Minibinder variants against a bacterial RCK domain

The binder covered a helical surface of its target, a bacterial RCK N-terminal domain-containing protein, where leucine, isoleucine and aromatic side chains lay among polar ones.

Target sequence: MRVLILGCGRLTTTLVPDLAGDDVEITILSRDRECLESVSDIPGVEVVLTVEPTMQDYLQLAGVDTADIFLALSDDDHRNALTAQIARYIFNVPKVICHLDNPQLQILYAGLGLDVVGYSFGLLQDIRQSIAK

Starting 75-residue minibinder: SPLNFDLPEEEFEKKAAEYAQELAEERNTEEFGETLSDEELEEEIDESAEQLKRDLIEMYKVYQKLKAEEAAAAN

The two are predicted to dock like this:
């Protein structure tokens, strides 16, 4: 099973140790050299530091055309949404998950049939109520 | 996808803009229609529609490039 992950932040560094070790090959594509170094020694993990002329070229270099799963987990909602749509609908990756922070973007891209994950508006209201107590 | 990526570019852009507007109106109204003012809702719809339209145009470019590469490889 081949998993391609865009982004290397807290979601990626928390998730990757749980995914590794079940005949799972993980490729992590990121600009963050320090984060990539922190996970590069995990068995079954390959890291790609991006030097990109175009979005399509670096996704194909990282193996999007043969991936079983694509995870858009970068800290940029717009990059996540675009790359997830490209992976799902252009490269026909069978499983695509898109992390979005902005609730407006969550509802928009879920309407396109993407598997969108992220915090809900309700969590923010719960935090505000707790502060007021 | 509900859009035909094989259309000529001008025709695709027109349909993408229409689709993006319809989806943005539906989803933002359902989610925020009771919490936002009419002006706030209209602004959110406009921003959502423009963002989705830009994404669809970029996807169209990727699709057309791959299609051209496949045609060249078949020759």
């Amino acid at each position: 099973m081949r998993v391609l992950i865009l982004g290397c932040g807290r979601l990626t560094t928390t998730l990757v140790p749980d995914l590794a070790g079940d005949d799972v090959e993980i490729t992590i594509l990121s600009r963050d050299r320090e984060c990539l170094e922190s996970v590069s020694d995990i068995p079954g993990v390959e890291v790609v530091l991006t030097v990109e002329p175009t979005m399509q070229d670096y996704l194909q270099l990282a193996g999007v055309d043969t991936a079983d799963i694509f995870l858009a987990l970068s800290d940029d909602d717009h990059r996540n949404a675009l790359t997830a749509q490209i992976a799902r609908y252009i490269f026909n990756v069978p499983k695509v998950i898109c992390h979005l922070d902005n609730p407006q973007l969550q509802i928009l891209y879920a309407g396109l049939g993407l598997d969108v994950v992220g915090y809900s508006f309700g969590l923010l209201q719960d935090i505000r109520q707790s502060i007021a107590k | 996808s509900p859009l035909n990526f094989d259309l000529p570019e001008e025709e695709f852009e027109k349909k993408a803009a229409e689709y993006a507007q319809e989806l943005a109106e539906e989803r933002n109204t359902e989610e925020f229609g009771e919490t936002l003012s009419d002006e706030e809702l209209e602004e959110e719809i406009d921003e959502s529609a423009e963002q989705l339209k830009r994404d669809l145009i970029e996807m169209y470019k990727v699709y057309q490039k791959l299609k051209a590469e496949e045609a060249a490889a078949a020759n």

All structures and changes in binding described here were computed, not measured at the bench. Binder helix 1 lay along the target's Gln104 to Leu112, while helix 2 ran from Gln104 past His78 and Gln85 to Phe91 and Asp57. Each mutant was built on the best design so far and compared with it. Mutated residues are the binder's, and the partners they touch are the target's.

1. R27F+E44I changed Arg27 in helix 1, which rested on Ile107, and Glu44 in helix 2, which hydrogen-bonded to Gln104. Owing to this pair, the predicted complex strengthened. Phe27 covered Leu108, Gly111 and Leu112, and Ile44 lay against Gln104. Burying more nonpolar surface probably helped, and both mutations were carried forward.

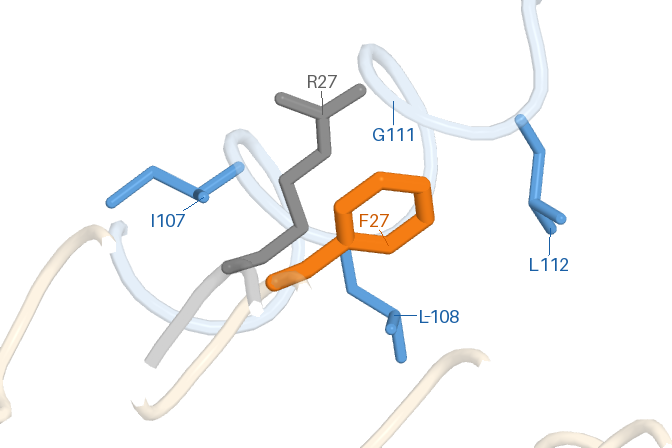
R27F near target Ile107, Leu108, Gly111 and Leu112, with the old side chain gray, the new one orange and target residues blue. These views use one predicted model apiece and draw its polar contacts as dashes; the description keeps to bonds found in a majority of the models.

2. Q51N+D55Y altered the middle of helix 2, where Gln51 hydrogen-bonded to His78 and Tyr109, and Asp55 to Gln85 and Tyr109. On introducing them, we saw far looser predicted binding. The binder could not be placed reliably; perhaps a shorter amide and a bulky ring could not sustain that polar network.

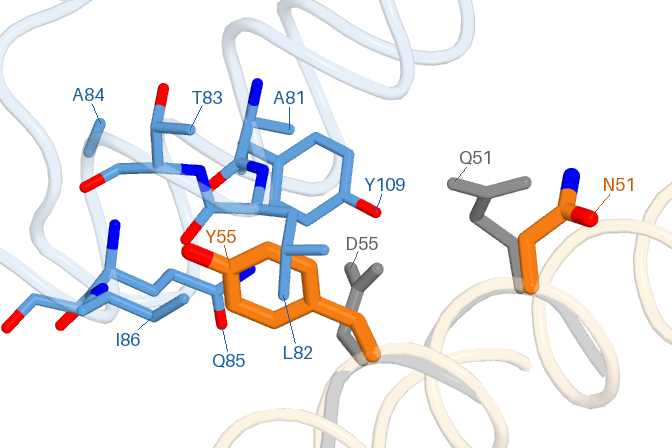
Q51N+D55Y, overlaid on the earlier pose, near target Leu82, Gln85 and Tyr109.

3. I44L+E47D exchanged Ile44, which lay against Gln104, and Glu47, which only grazed it. This pair left predicted affinity about where it was. Leu44 kept the contact and Asp47 had no stable partner, suggesting that this part of helix 2 tolerated conservative changes. Neither was kept.

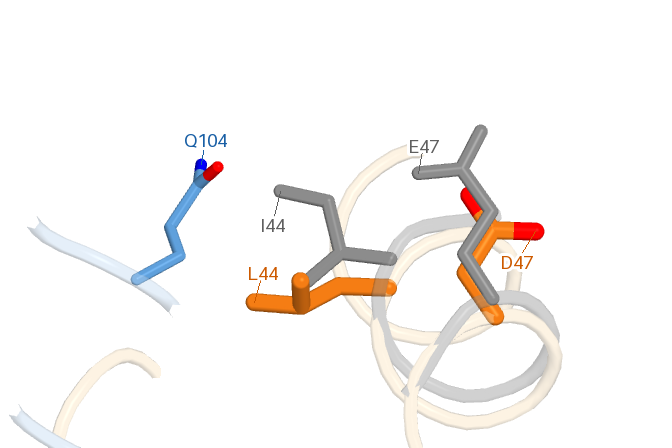
I44L+E47D beside target Gln104.

4. F27Y+L66Q added a hydroxyl to the ring covering Leu108, Gly111 and Leu112, and replaced the helix 2 leucine touching Phe91. With these, the modelled complex seemed more loosely bound. Tyr27 hydrogen-bonded to the Gly111 backbone but left Leu112; Gln66 stayed on Phe91 and bonded to target Gln56 and Gln60. The new bonds may not have repaid the cost of desolvating polar groups.

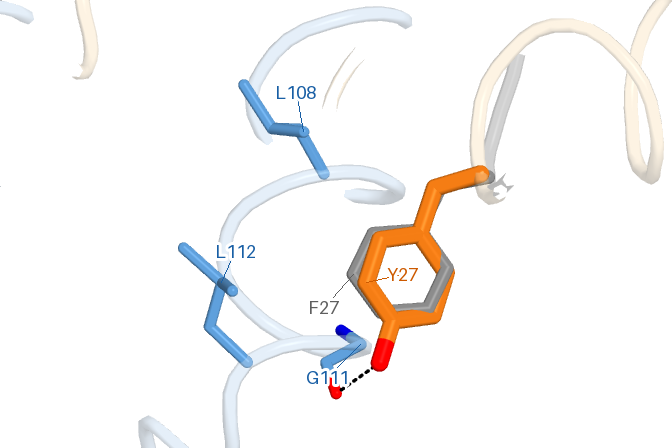
F27Y with target Leu108, Gly111 and Leu112.

5. L23K+F27L changed two helix 1 residues that shared Leu112, with Phe27 also covering Leu108 and Gly111. The call here was that predicted binding went up. Lys23 and Leu27 retained those partners, while binder Phe5 gained Ile90 and binder Leu52 regained Leu112. The smaller leucine may have let the binder settle better, though the lysine could also have contributed. Both were kept.

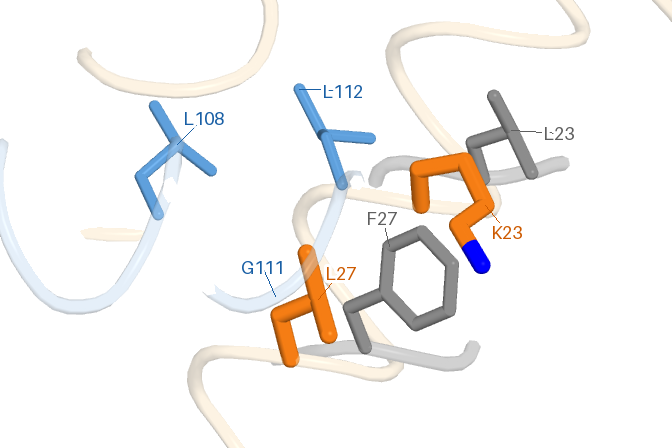
L23K+F27L beside target Leu108, Gly111 and Leu112.

6. L52F+D55M replaced Leu52, nestled against Leu108, Tyr109 and Leu112, and Asp55, bonded to Gln85 and Tyr109. Modelling suggested poorer binding to the target. The binder adopted a different pose with both new side chains on Tyr89, plausibly because the ring fitted badly and methionine could not replace the carboxylate's hydrogen bonds.

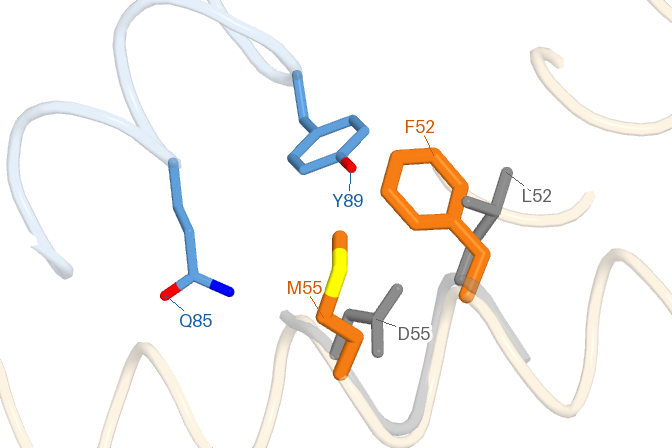
L52F+D55M near target Gln85 and Tyr89, with the old binder overlaid on the new pose.

7. M59R+K65D lay further along helix 2, where Met59 spanned Gln85, Tyr89 and Ile90, and Lys65 formed a salt bridge with target Asp57. Owing to these mutations, the predicted complex weakened. Arg59 hydrogen-bonded to Gln85 but lost Ile90, and Asp65 merely brushed target Gln56. Lost nonpolar contact and the broken ion pair were both likely costs.

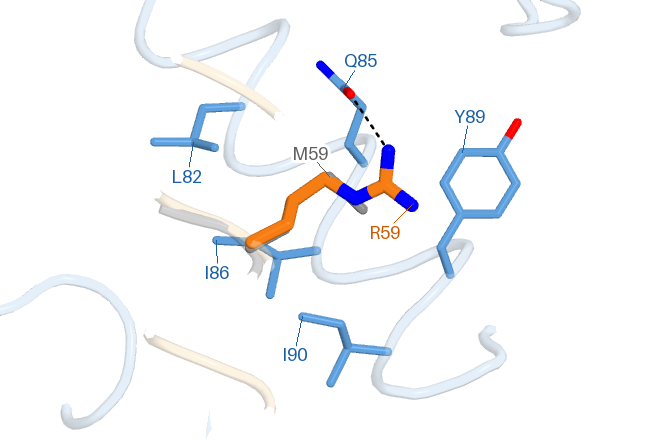
M59R among target Gln85, Ile86, Tyr89 and Ile90.

8. F5T+V62Y changed Phe5, a loop residue touching Ile90, and Val62, which sat on target Gln56 and Ile86. Once they were introduced, we saw looser computed binding. Thr5 made no lasting contact, whereas Tyr62 kept both partners and added Phe91. Either the loop contact mattered or tyrosine was too bulky for this site.

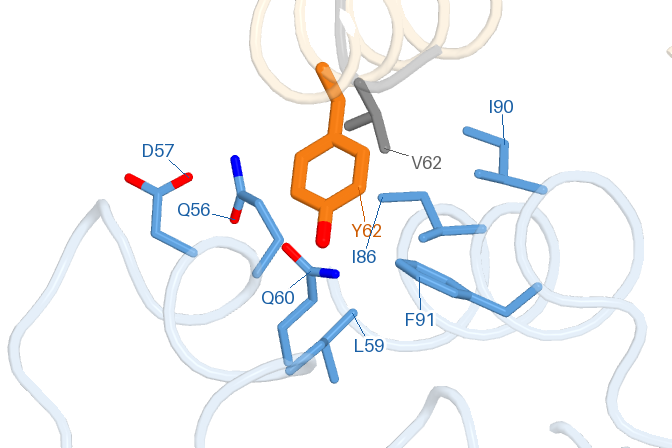
V62Y among target Gln56, Ile86 and Phe91.

9. F5Y+Q51D altered the same loop ring on Ile90 and the glutamine bonded to His78 and Tyr109. This pair greatly weakened predicted affinity. Tyr5 still reached Ile90, but Asp51 lost both hydrogen bonds while still touching His78, and binder Leu27 slipped off Gly111 and Leu112. Aspartate, shorter and unable to donate a hydrogen bond, seemed the likelier cause.

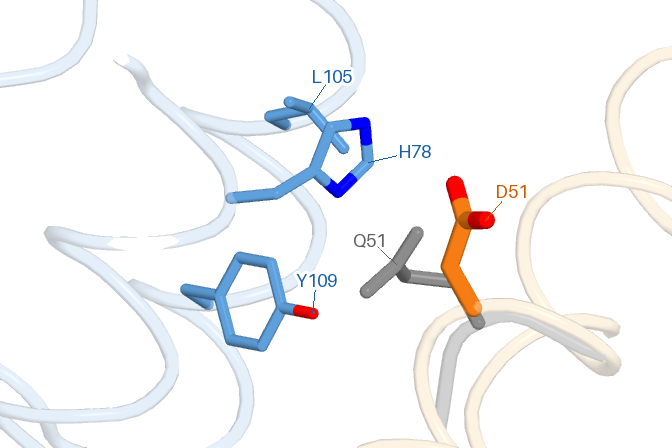
Q51D with target His78, Leu105 and Tyr109.

10. L7E+M59Y replaced Leu7, a loop residue without a stable target partner, and the methionine on Gln85, Tyr89 and Ile90. With these, the modelled complex seemed much more loosely bound. Glu7 remained unengaged, Tyr59 traded Tyr89 for Ile86, and binder Leu27 shifted toward Gln104 and Ile107. The rigid ring may have disturbed the binder's seating.

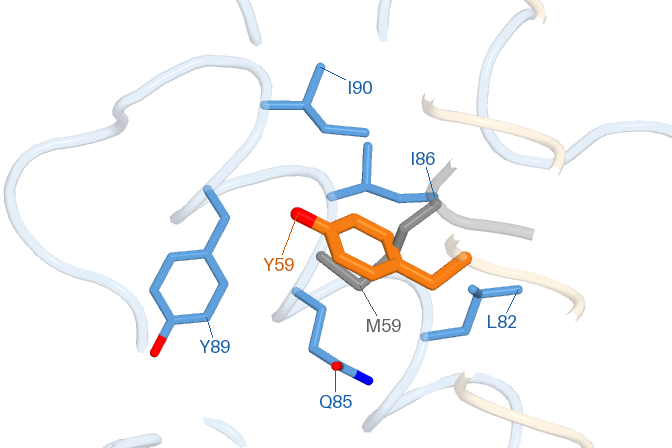
M59Y among target Gln85, Ile86, Tyr89 and Ile90.

11. F32T+D55Y changed Phe32 in helix 1, which leaned on Ile107, and the aspartate bonded to Gln85 and Tyr109. The call was that predicted binding fell steeply. No dependable pose emerged, as in mutant 2, which pointed to the shared D55Y, although it was never tested alone.

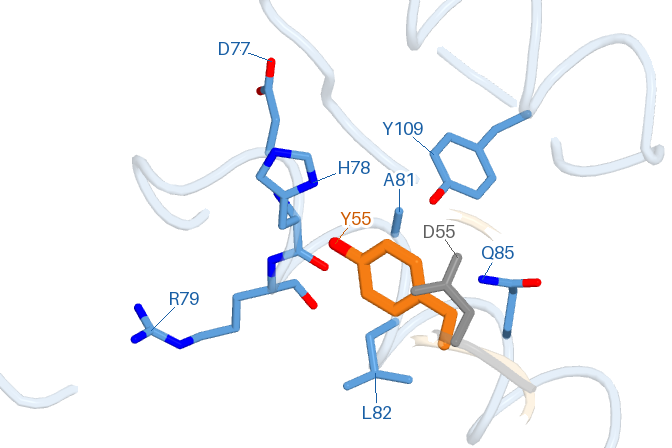
D55Y, overlaid on the earlier pose, near target His78, Leu82, Gln85 and Tyr109.

12. L27Y+M59I replaced the leucine over Leu108, Gly111 and Leu112 and the methionine over Gln85, Tyr89 and Ile90. The calculation suggested much poorer binding. Tyr27 again bonded to the Gly111 backbone, this time giving up Leu108, and Ile59 missed Tyr89. Each apparently covered its patch less completely.

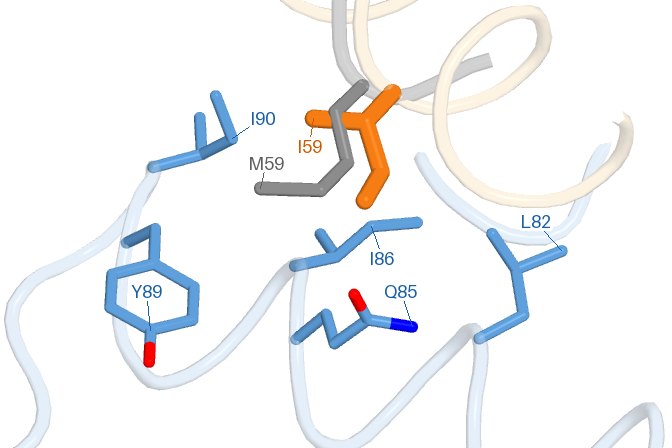
M59I among target Gln85, Ile86, Tyr89 and Ile90.

13. N28L+R54E changed Asn28 in helix 1 and Arg54 in helix 2, neither of which then touched the target consistently. Owing to this pair, the predicted complex strengthened. Leu28 settled against Gln104 and Ile107, and binder Phe32 also reached Gln104. The added packing was the likelier reason, though Glu54, still without a partner, might have acted through charge. Both were carried forward.

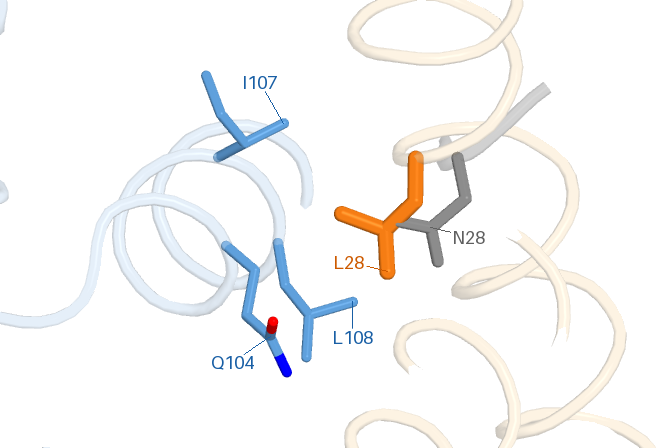
N28L beside target Gln104, Ile107 and Leu108.

14. E31L+K65A removed two charges: Glu31, lying on Ile107, and Lys65, paired with target Asp57. When they went in, we saw looser predicted binding. Leu31 simply kept Ile107, while Ala65 lost the salt bridge and scarcely reached target Gln56. As in mutant 7, the missing ion pair was a plausible cause.

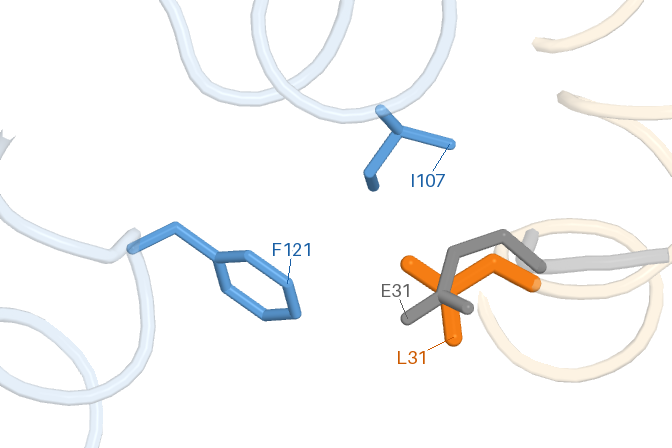
E31L with target Ile107 and Phe121.

15. A24L+L52D changed Ala24 in helix 1, which grazed Leu108, and Leu52, which pressed against Leu108 and Leu112. This pair sharply reduced predicted affinity. The binder's position became uncertain, so no new contacts could be assigned, but a carboxylate facing two leucines was probably costly.

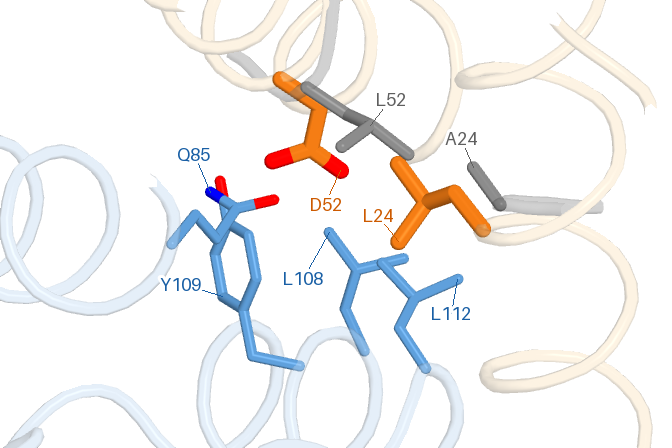
A24L+L52D, overlaid on the earlier pose, near target Leu108, Tyr109 and Leu112.

16. S48D+M59Q replaced Ser48 in helix 2, hydrogen-bonded to Gln104, and the methionine across Gln85, Tyr89 and Ile90. With these, the computed complex seemed less tightly bound. Asp48 kept the bond but brought its charge against Leu108; Gln59 bonded to Gln85 but lost Tyr89. Both may have been too polar for their surroundings.

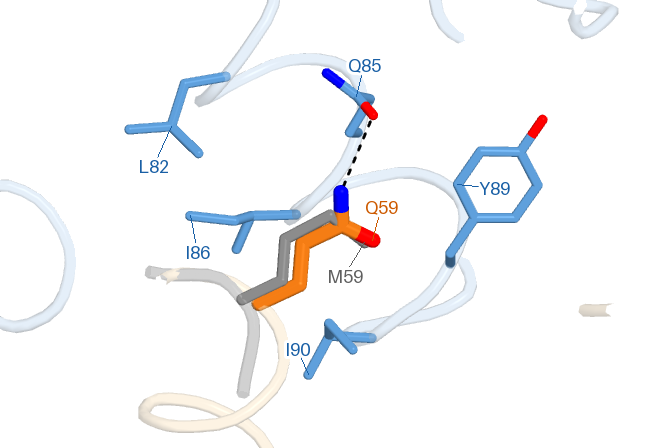
M59Q among target Gln85, Ile86, Tyr89 and Ile90.

17. L28V+E31D shortened two helix 1 residues on Ile107, of which Leu28 also touched Gln104. Modelling suggested poorer binding. Val28 lost steady contact, while Asp31 kept Ile107 and formed a salt bridge with Arg128. That bridge apparently did not make up for the leucine's reach.

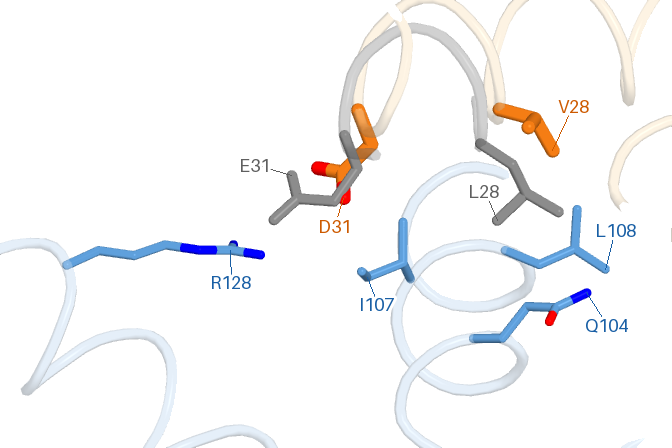
L28V+E31D near target Gln104, Ile107 and Arg128.

The best design overall was mutant 13, carrying L23K+R27L+N28L+E44I+R54E relative to the start. It was predicted to bind far better than the starting design, with a confidently modelled interface.

Final sequence: SPLNFDLPEEEFEKKAAEYAQEKAEELLTEEFGETLSDEELEEIIDESAEQLKEDLIEMYKVYQKLKAEEAAAAN

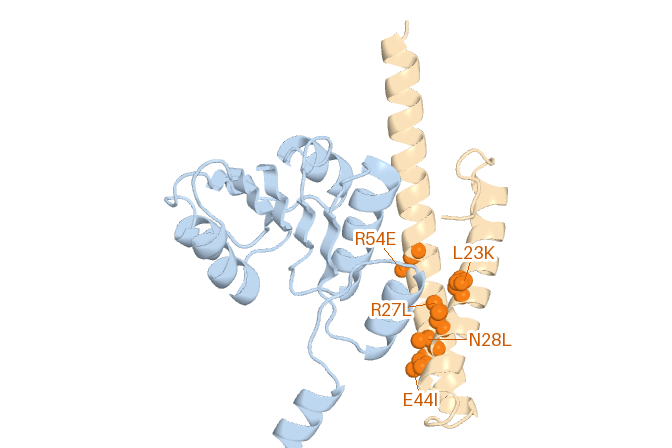
The final complex, with the target pale blue, the binder pale orange and side chains that differ from the start as orange spheres.

Because mutations came in pairs, preferences at single positions remain inferences. On binder helix 1, the predictions favored leucines at 27 and 28, covering the target's Gln104, Ile107, Leu108, Gly111 and Leu112, flanked by binder Lys23, Glu31 and Phe32. Mutants with tyrosine at 27 or valine at 28 fared worse.

On helix 2, they favored a polar center, with Gln51 bonded to target His78 and Asp55 to target Gln85 and Tyr109. Around it belonged nonpolar side chains without rings: isoleucine or leucine at 44, Leu52, Val62, Leu66 and a flexible Met59, the only residue tried there that spanned the target's Gln85, Tyr89 and Ile90. Lys65 supplied a positive charge opposite target Asp57. The predictions argued against rings at 52, 55, 59 or 62, an acid at 52, shortening Gln51 and removing Lys65, and against giving up nonpolar packing for an extra hydrogen bond or salt bridge.